The starting design was a nanobody modelled against a YozE family protein from Gammaproteobacteria, with its CDR2 and CDR3 loops set against a patch of helices and neighbouring loops. The structures and binding effects described here, however plausible, were computed and never measured.

Target: MNQRKHEPSNFYVWLLKQTDQKSPIGDLAKDVKIDTFFPRAGSSIEPFKKYLMQKSVDSLVIQALEDAWLKYSESNTSEITGLTRP

Starting nanobody, numbered sequentially along the chain: QVQLQESGGGLVQAGGSLRLSCATSTHIFSTHAMAWFRQAPGKEREFVAVLSRSGGSTDYANSVKNRFTISRDNAKNTVYLQMNSLKPEDTAVYYCAAIRRFFTIRDEEYVDNWGQGTQVTVSS

Backbone model:
Amino acid sequence: MNQRKHEPSNFYVWLLKQTDQKSPIGDLAKDVKIDTFFPRAGSSIEPFKKYLMQKSVDSLVIQALEDAWLKYSESNTSEITGLTRP
Amino acid sequence: QVQLQESGGGLVQAGGSLRLSCATSTHIFSTHAMAWFRQAPGKEREFVAVLSRSGGSTDYANSVKNRFTISRDNAKNTVYLQMNSLKPEDTAVYYCAAIRRFFTIRDEEYVDNWGQGTQVTVSS
Repeated sequence: MNQRKHEPSNFYVWLLKQTDQKSPIGDLAKDVKIDTFFPRAGSSIEPFKKYLMQKSVDSLVIQALEDAWLKYSESNTSEITGLTRP
Repeated sequence: QVQLQESGGGLVQAGGSLRLSCATSTHIFSTHAMAWFRQAPGKEREFVAVLSRSGGSTDYANSVKNRFTISRDNAKNTVYLQMNSLKPEDTAVYYCAAIRRFFTIRDEEYVDNWGQGTQVTVSS
């Protein structure tokens, strides 16, 4: 993790803000919060997905990660471009 | 003591349907995923279905997919297993289970609470 107090978001930081969501993403976030070995950096989903696969998690958990990454990516794309989709 | 109460088991003809219920406390219901496991005579206990803590994710053993549906009623703190198109191979004691961690959501070793079990018998 290279960034500190002015980081607007990265995936790990974004994910930890989801812990109160009543959704599979929230379920994932809660476990990530208490897992001191969960990867904190990555420019793609792959390091996070590889970590979870090494833990032999259910496919349900992998799906939650994929959904989280998609939402994170859409949020950043929307903010960066200033364009909103209908 | 564990506060998981299964009901709804019984004898049913092959092709029939049965609905199991598992009632629990507000605390367990709000903090745990709820799952069903089963143990047939002479076999190891096996995973059947799970509903995540949030209720937004479900998973099923391949042997029961498209025949069984897990659901919940938050007002009654109850999880259900609707079992359709039952087969003699579904004969087992069915156990309700509560699991705190998402990463281990179908792992029997991480079950925090077990119910007493309810017998389901499917005759030919």

In CDR3, F102 lay against the target's D27, L28, L60, V61 and A64, and F103 against its L28, D31, L52, K55, V57 and V61. Both hydrogen-bonded through their backbones to target D31, and nearby R106 formed a salt bridge with target D58. In CDR2, S52 and S54 hydrogen-bonded to target D27. Each mutant was compared with the parent sequence, meaning the best design up to that point.

S57I/F102Y was predicted to diminish binding greatly. Binder S57, in CDR2, had touched target L60, while F102 had occupied a largely nonpolar surface. The mutant could not be placed reliably. A tyrosine hydroxyl may be unwelcome among those leucines and valines, but the two swaps could not be separated here.

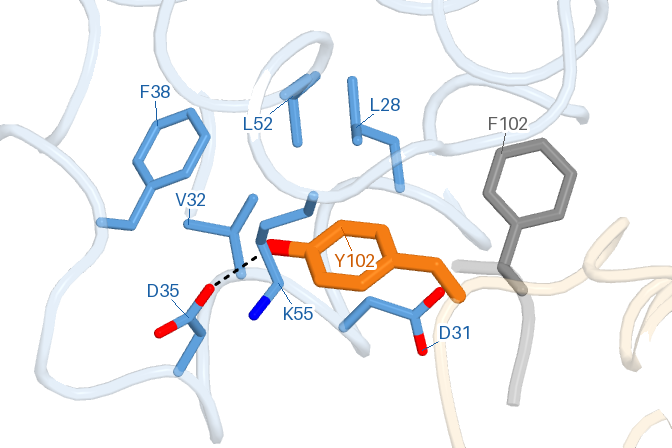
F102Y near target L28, D31, D35 and L52, with the old side chain gray, the new one orange and target residues blue. Throughout, dashed lines are the polar contacts of just the one model drawn; the text goes by what most predictions agree on, which may be fewer bonds.

S54Y/D59H, both in CDR2, also gave a large predicted loss. The small S54 had fitted against target K22 and S23 while bonding to D27, leaving perhaps little room for a ring. Binder D59 had sat near the like-charged target D58, but any relief from removing that charge went unseen, as no dependable pose emerged.

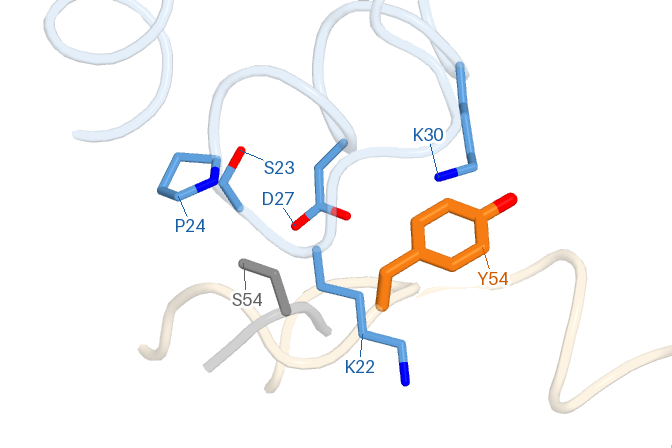
S54Y beside target K22, S23, P24 and D27.

R53W underperformed badly in silico. This CDR2 arginine had rested on target K30, positive charge beside positive charge, so replacing it might have looked helpful. Yet the complex became uncertain, suggesting that a rigid, bulky indole suited this polar edge less than a flexible arginine did.

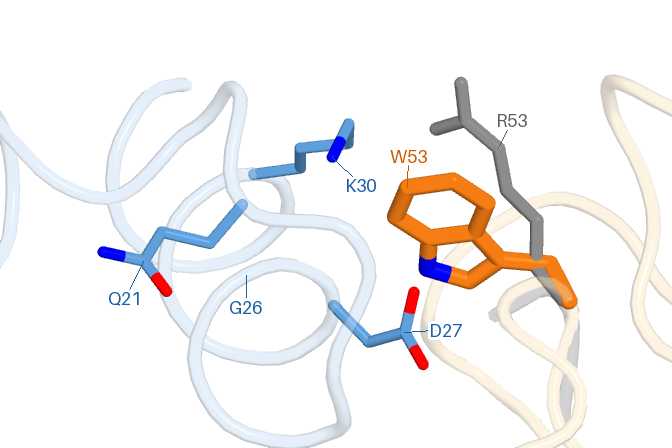
R53W laid onto the parent's pose, near target D27 and K30.

D59H/I105Y was expected to be a weaker binder. Both original residues had touched target D58, and I105, in CDR3, had also covered L60. With no trustworthy placement for the mutant, the contacts could not show which swap was responsible.

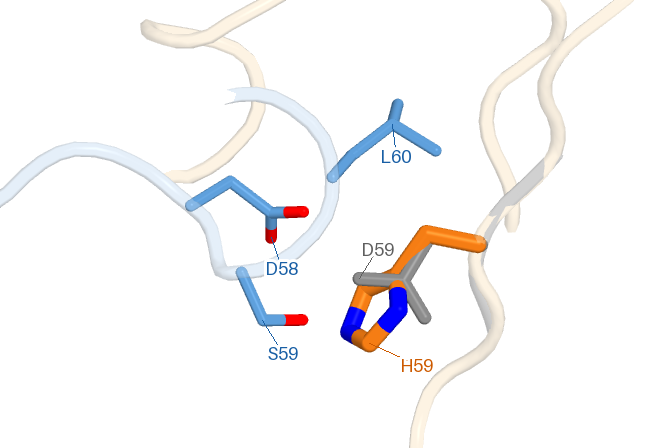
D59H laid onto the parent's pose, beside target D58, S59 and L60.

For R53W/F103T, the predicted loss was large. Threonine is too short to span the surface from target L28 to V57 that F103 had covered, and the pose was left unresolved. Tryptophan at 53 had already fared poorly alone, however, so the threonine's share was unknown.

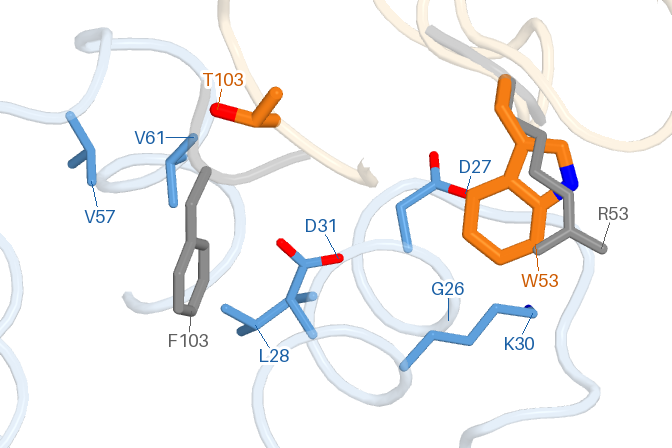
R53W/F103T laid onto the parent's pose, with target D27, L28, K30, D31 and V57.

R101K/R106I, both in CDR3, was predicted to diminish binding sharply. R101 had leaned on target I34, and R106 had paired with target D58. Lysine kept the first charge, but isoleucine could not form the salt bridge, one possible reason that no reliable complex was found.

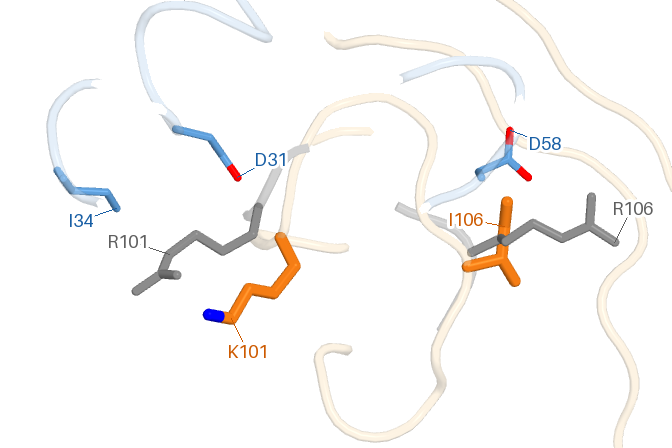
R101K/R106I laid onto the parent's pose, near target D31, I34 and D58.

F102K/F103L fell far below the parent sequence in silico. It removed both central rings, offering a charged lysine to the nonpolar surface around target L28 and V61 and a smaller leucine to the surface by L52. Either could plausibly loosen the fit, and the mutant's position remained doubtful.

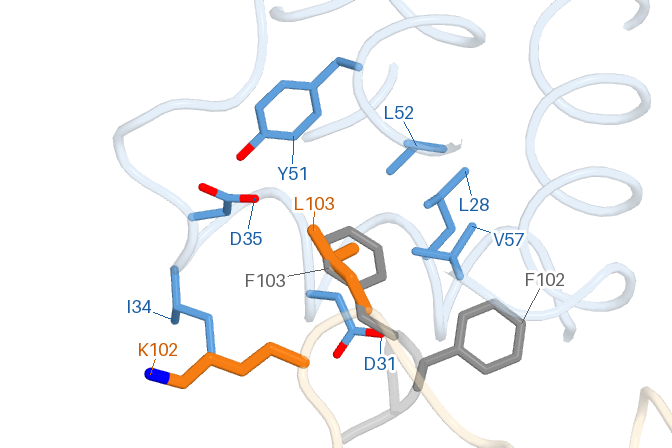
F102K/F103L with target L28, D31, I34, D35 and L52.

T104L brought a predicted loss. This CDR3 threonine had made no consistent contact, whereas leucine reached target K55. Elsewhere, binder R53 gained a salt bridge to target D27 and binder D59 a hydrogen bond to target S59, but S52 lost its bond to D27 and F103 left target V57. In this setting, the added contacts apparently did not repay the lost ones.

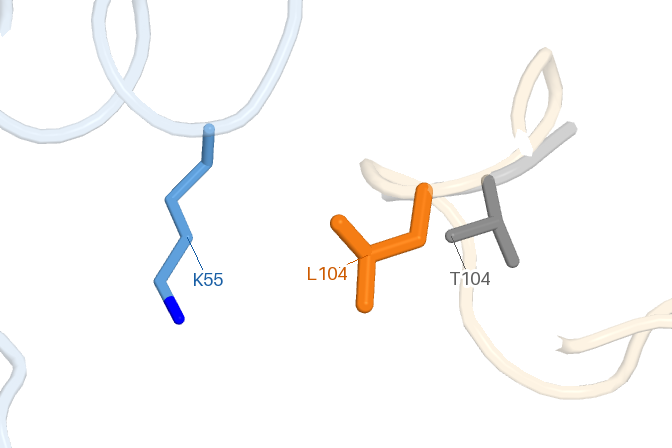
T104L beside target K55.

F103Y left predicted binding essentially unchanged. Tyrosine kept the backbone bond to target D31 and added a hydrogen bond to D35, while giving up contact with L28 and V61. A polar gain seemed to balance a nonpolar loss, and the parent sequence was retained.

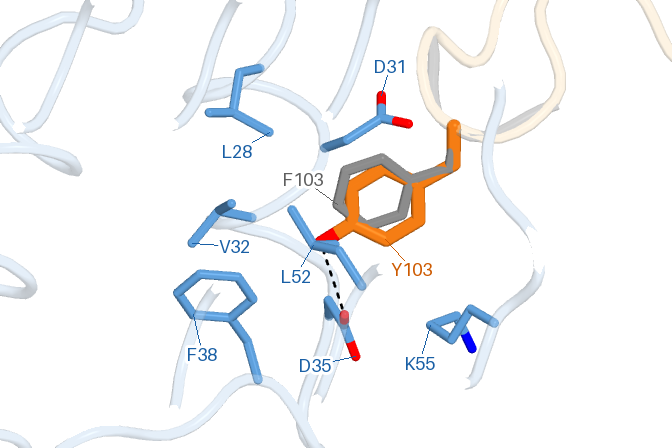
F103Y among target L28, D31, D35, L52 and K55.

S57K was predicted to boost binding, and it became the parent sequence. The lysine lay against target V57, where serine had touched L60, and the whole pose shifted. Binder S52 moved its hydrogen bond from target D27 to D58, and S54 lost its backbone bond to D27. R53 left target K30 to form a salt bridge with D27 and rest on L60. Trading a like-charge neighbour for an opposite charge may have mattered more than the lysine's own contact.

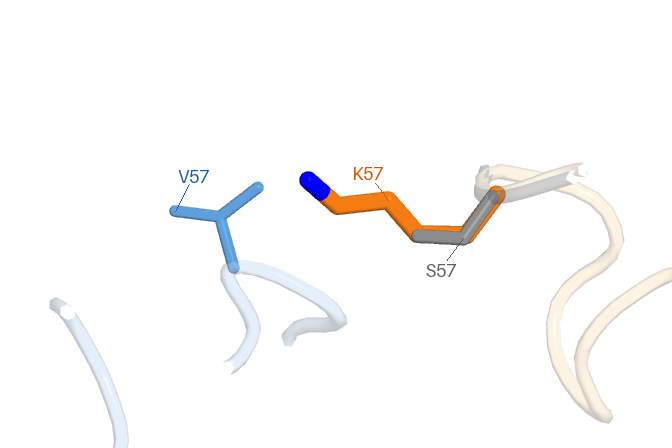
S57K beside target V57, with the old binder laid onto the new pose.

R100I underperformed the new parent in silico. In the shifted pose, this CDR3 arginine formed a salt bridge with target D27. Isoleucine, short and uncharged, hardly reached the aspartate, and neighbouring R101 lost its hydrogen bond to the backbone of target K30. The charge pair probably helped steady the loop.

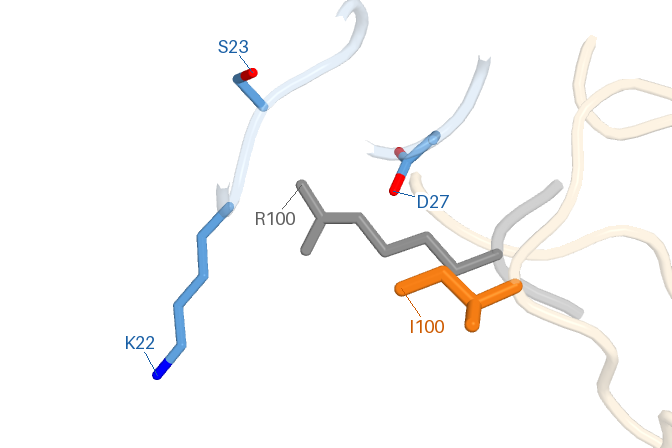
R100I near target K22, S23 and D27.

R53P/Y110L was expected to be a much weaker binder. Proline removed R53's salt bridge to target D27 and would constrain the CDR2 backbone, while leucine replaced a CDR3 ring that had lain on target I34. The mutant had no convincing placement, and neither swap could be singled out.

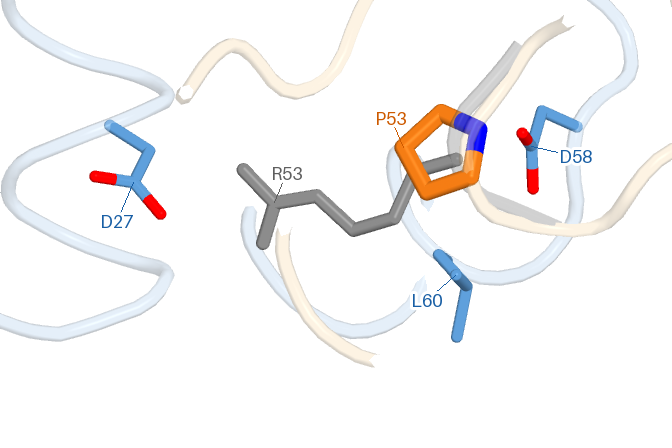
R53P laid onto the parent's pose, with target D27, D58 and L60.

A large predicted loss followed R101Y/F102P. R101 had bonded to the backbone of target K30, and F102 had spread from target P24 to A64 while bonding to D31. Proline lacks both an aromatic ring and a backbone NH, which may help explain why the pose could not be established, though the tyrosine could also have contributed.

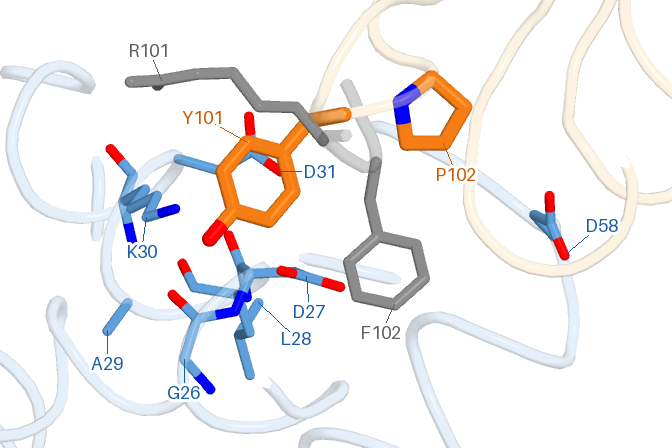
R101Y/F102P laid onto the parent's pose, near target D27, L28, K30 and D31.

F102Y, this time alone, was predicted to diminish binding severely. One added hydroxyl was enough to leave the complex uncertain. The likely explanation was that the pocket lined by target L28, L60, V61 and A64 offered neither room nor a partner for a polar ring tip.

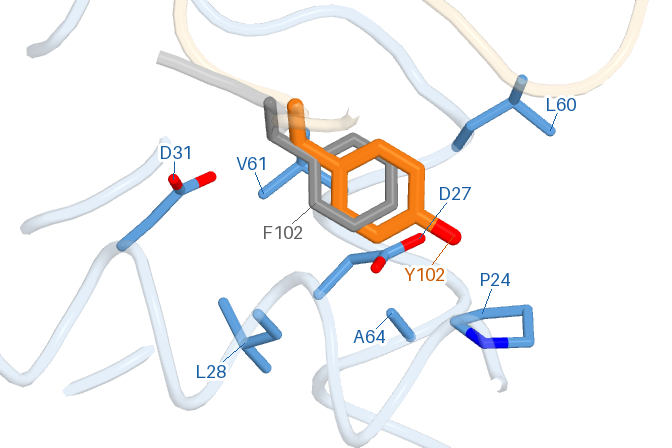
F102Y among target P24, L28, L60, V61 and A64.

R101K/F103Y underperformed by a wide margin in silico. Y103 bonded to target D35 and made broad nonpolar contact, but K101 merely touched D31, losing the arginine's bond to the K30 backbone. The pose shifted, R100 lost its salt bridge to target D27, and R53 left L60. Since F103Y had been neutral earlier, suspicion fell on the lysine, although that comparison involved a different parent.

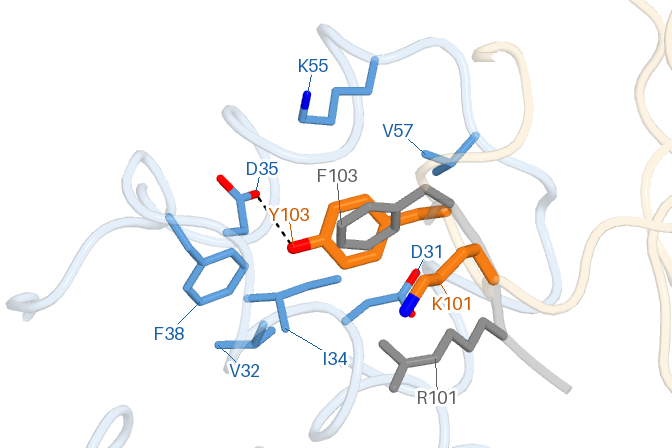
R101K/F103Y with target D31, I34, D35, K55 and V57.

With R100H, the predicted loss was large. Histidine is shorter than arginine and mostly neutral, and it only grazed target D27. A new contact between binder K57 and target S56 evidently could not replace the salt bridge.

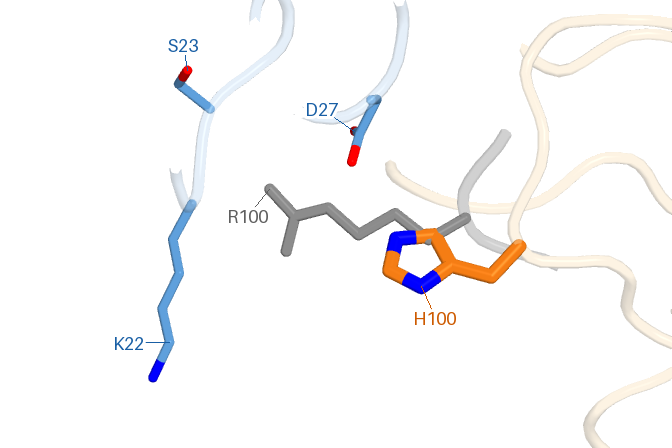
R100H near target K22, S23 and D27.

F103Y/T104L produced a large predicted gain and became the parent sequence, keeping S57K. Y103 added a hydrogen bond to target D35 and contact with V57, which binder K57 no longer touched. L104 gave up the bonds to target D31 and the contact with I34 that threonine had made in the shifted pose, and only brushed S56. Meanwhile F102 gained a backbone-to-backbone hydrogen bond with target D58, suggesting that the loop had settled differently. Neither swap had helped the starting design alone, so the benefit probably depended on their combination, the S57K background, or both.

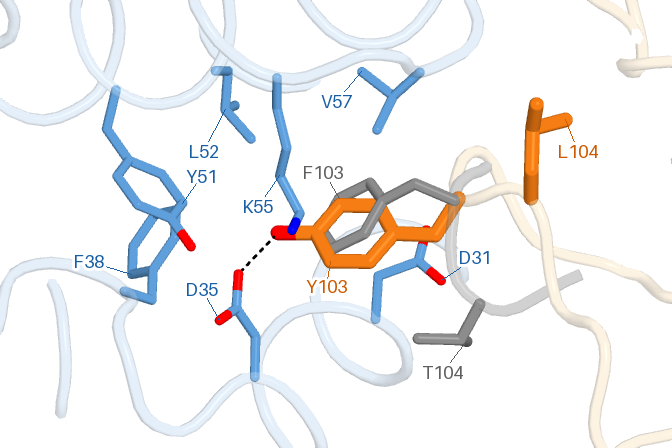
F103Y/T104L among target D31, D35, L52, K55 and V57.

R100W was expected to be a far weaker binder than this parent. Tryptophan still touched target D27 and even hydrogen-bonded to it, but the salt bridge was gone. Together with isoleucine and histidine, it suggested that this position needed positive charge, with contact alone being insufficient.

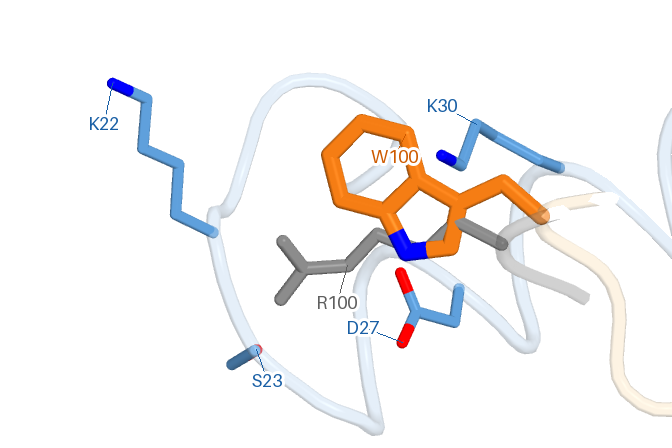
R100W near target K22, S23, D27 and K30.

F102L was predicted to diminish binding. Leucine kept the backbone bond to target D31 and contact with D27, L28 and V61, but lost P24, D58, L60 and A64. Binder R53 and S54 also lost their backbone bonds to D58, despite some new packing by K57 and Y103. Leucine seemed to have suitable chemistry but too little bulk to fill the pocket.

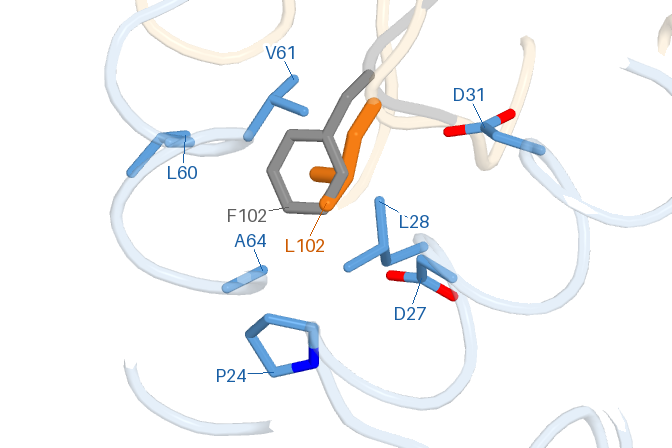
F102L among target P24, L28, L60, V61 and A64.

The best design overall was S57K/F103Y/T104L, which had a confidently modelled interface and far outperformed the starting design in silico.

Final nanobody: QVQLQESGGGLVQAGGSLRLSCATSTHIFSTHAMAWFRQAPGKEREFVAVLSRSGGKTDYANSVKNRFTISRDNAKNTVYLQMNSLKPEDTAVYYCAAIRRFYLIRDEEYVDNWGQGTQVTVSS

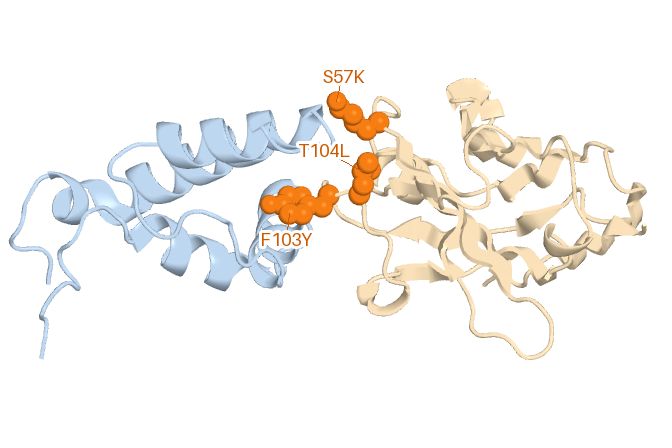
The whole final complex, with the target pale blue, the binder pale orange and side chains that differ from the start as orange spheres.

The predictions favored a nonpolar core surrounded by partners for the target's aspartates. At binder position 102 they favored phenylalanine, filling the pocket of target P24, L28, L60, V61 and A64, with backbone bonds to D31 and D58. At 103 they favored an aromatic ring against target L52, K55 and V57, with tyrosine also reaching D35. Arginines at 53 and 100 paired with target D27, and arginine at 101 engaged D31 and the K30 backbone. The small, polar S52 and S54 bonded to target D58, while Y110 covered I34. K57 and L104 made little direct contact in the final model and probably acted through the pose, with L104 favored only alongside K57 and Y103.

The predictions argued against a polar or smaller side chain at 102, loss of the positive charge at 100, and tryptophan at 53. Replacing R101, even with lysine, also looked unfavorable, although it was only ever changed together with another residue.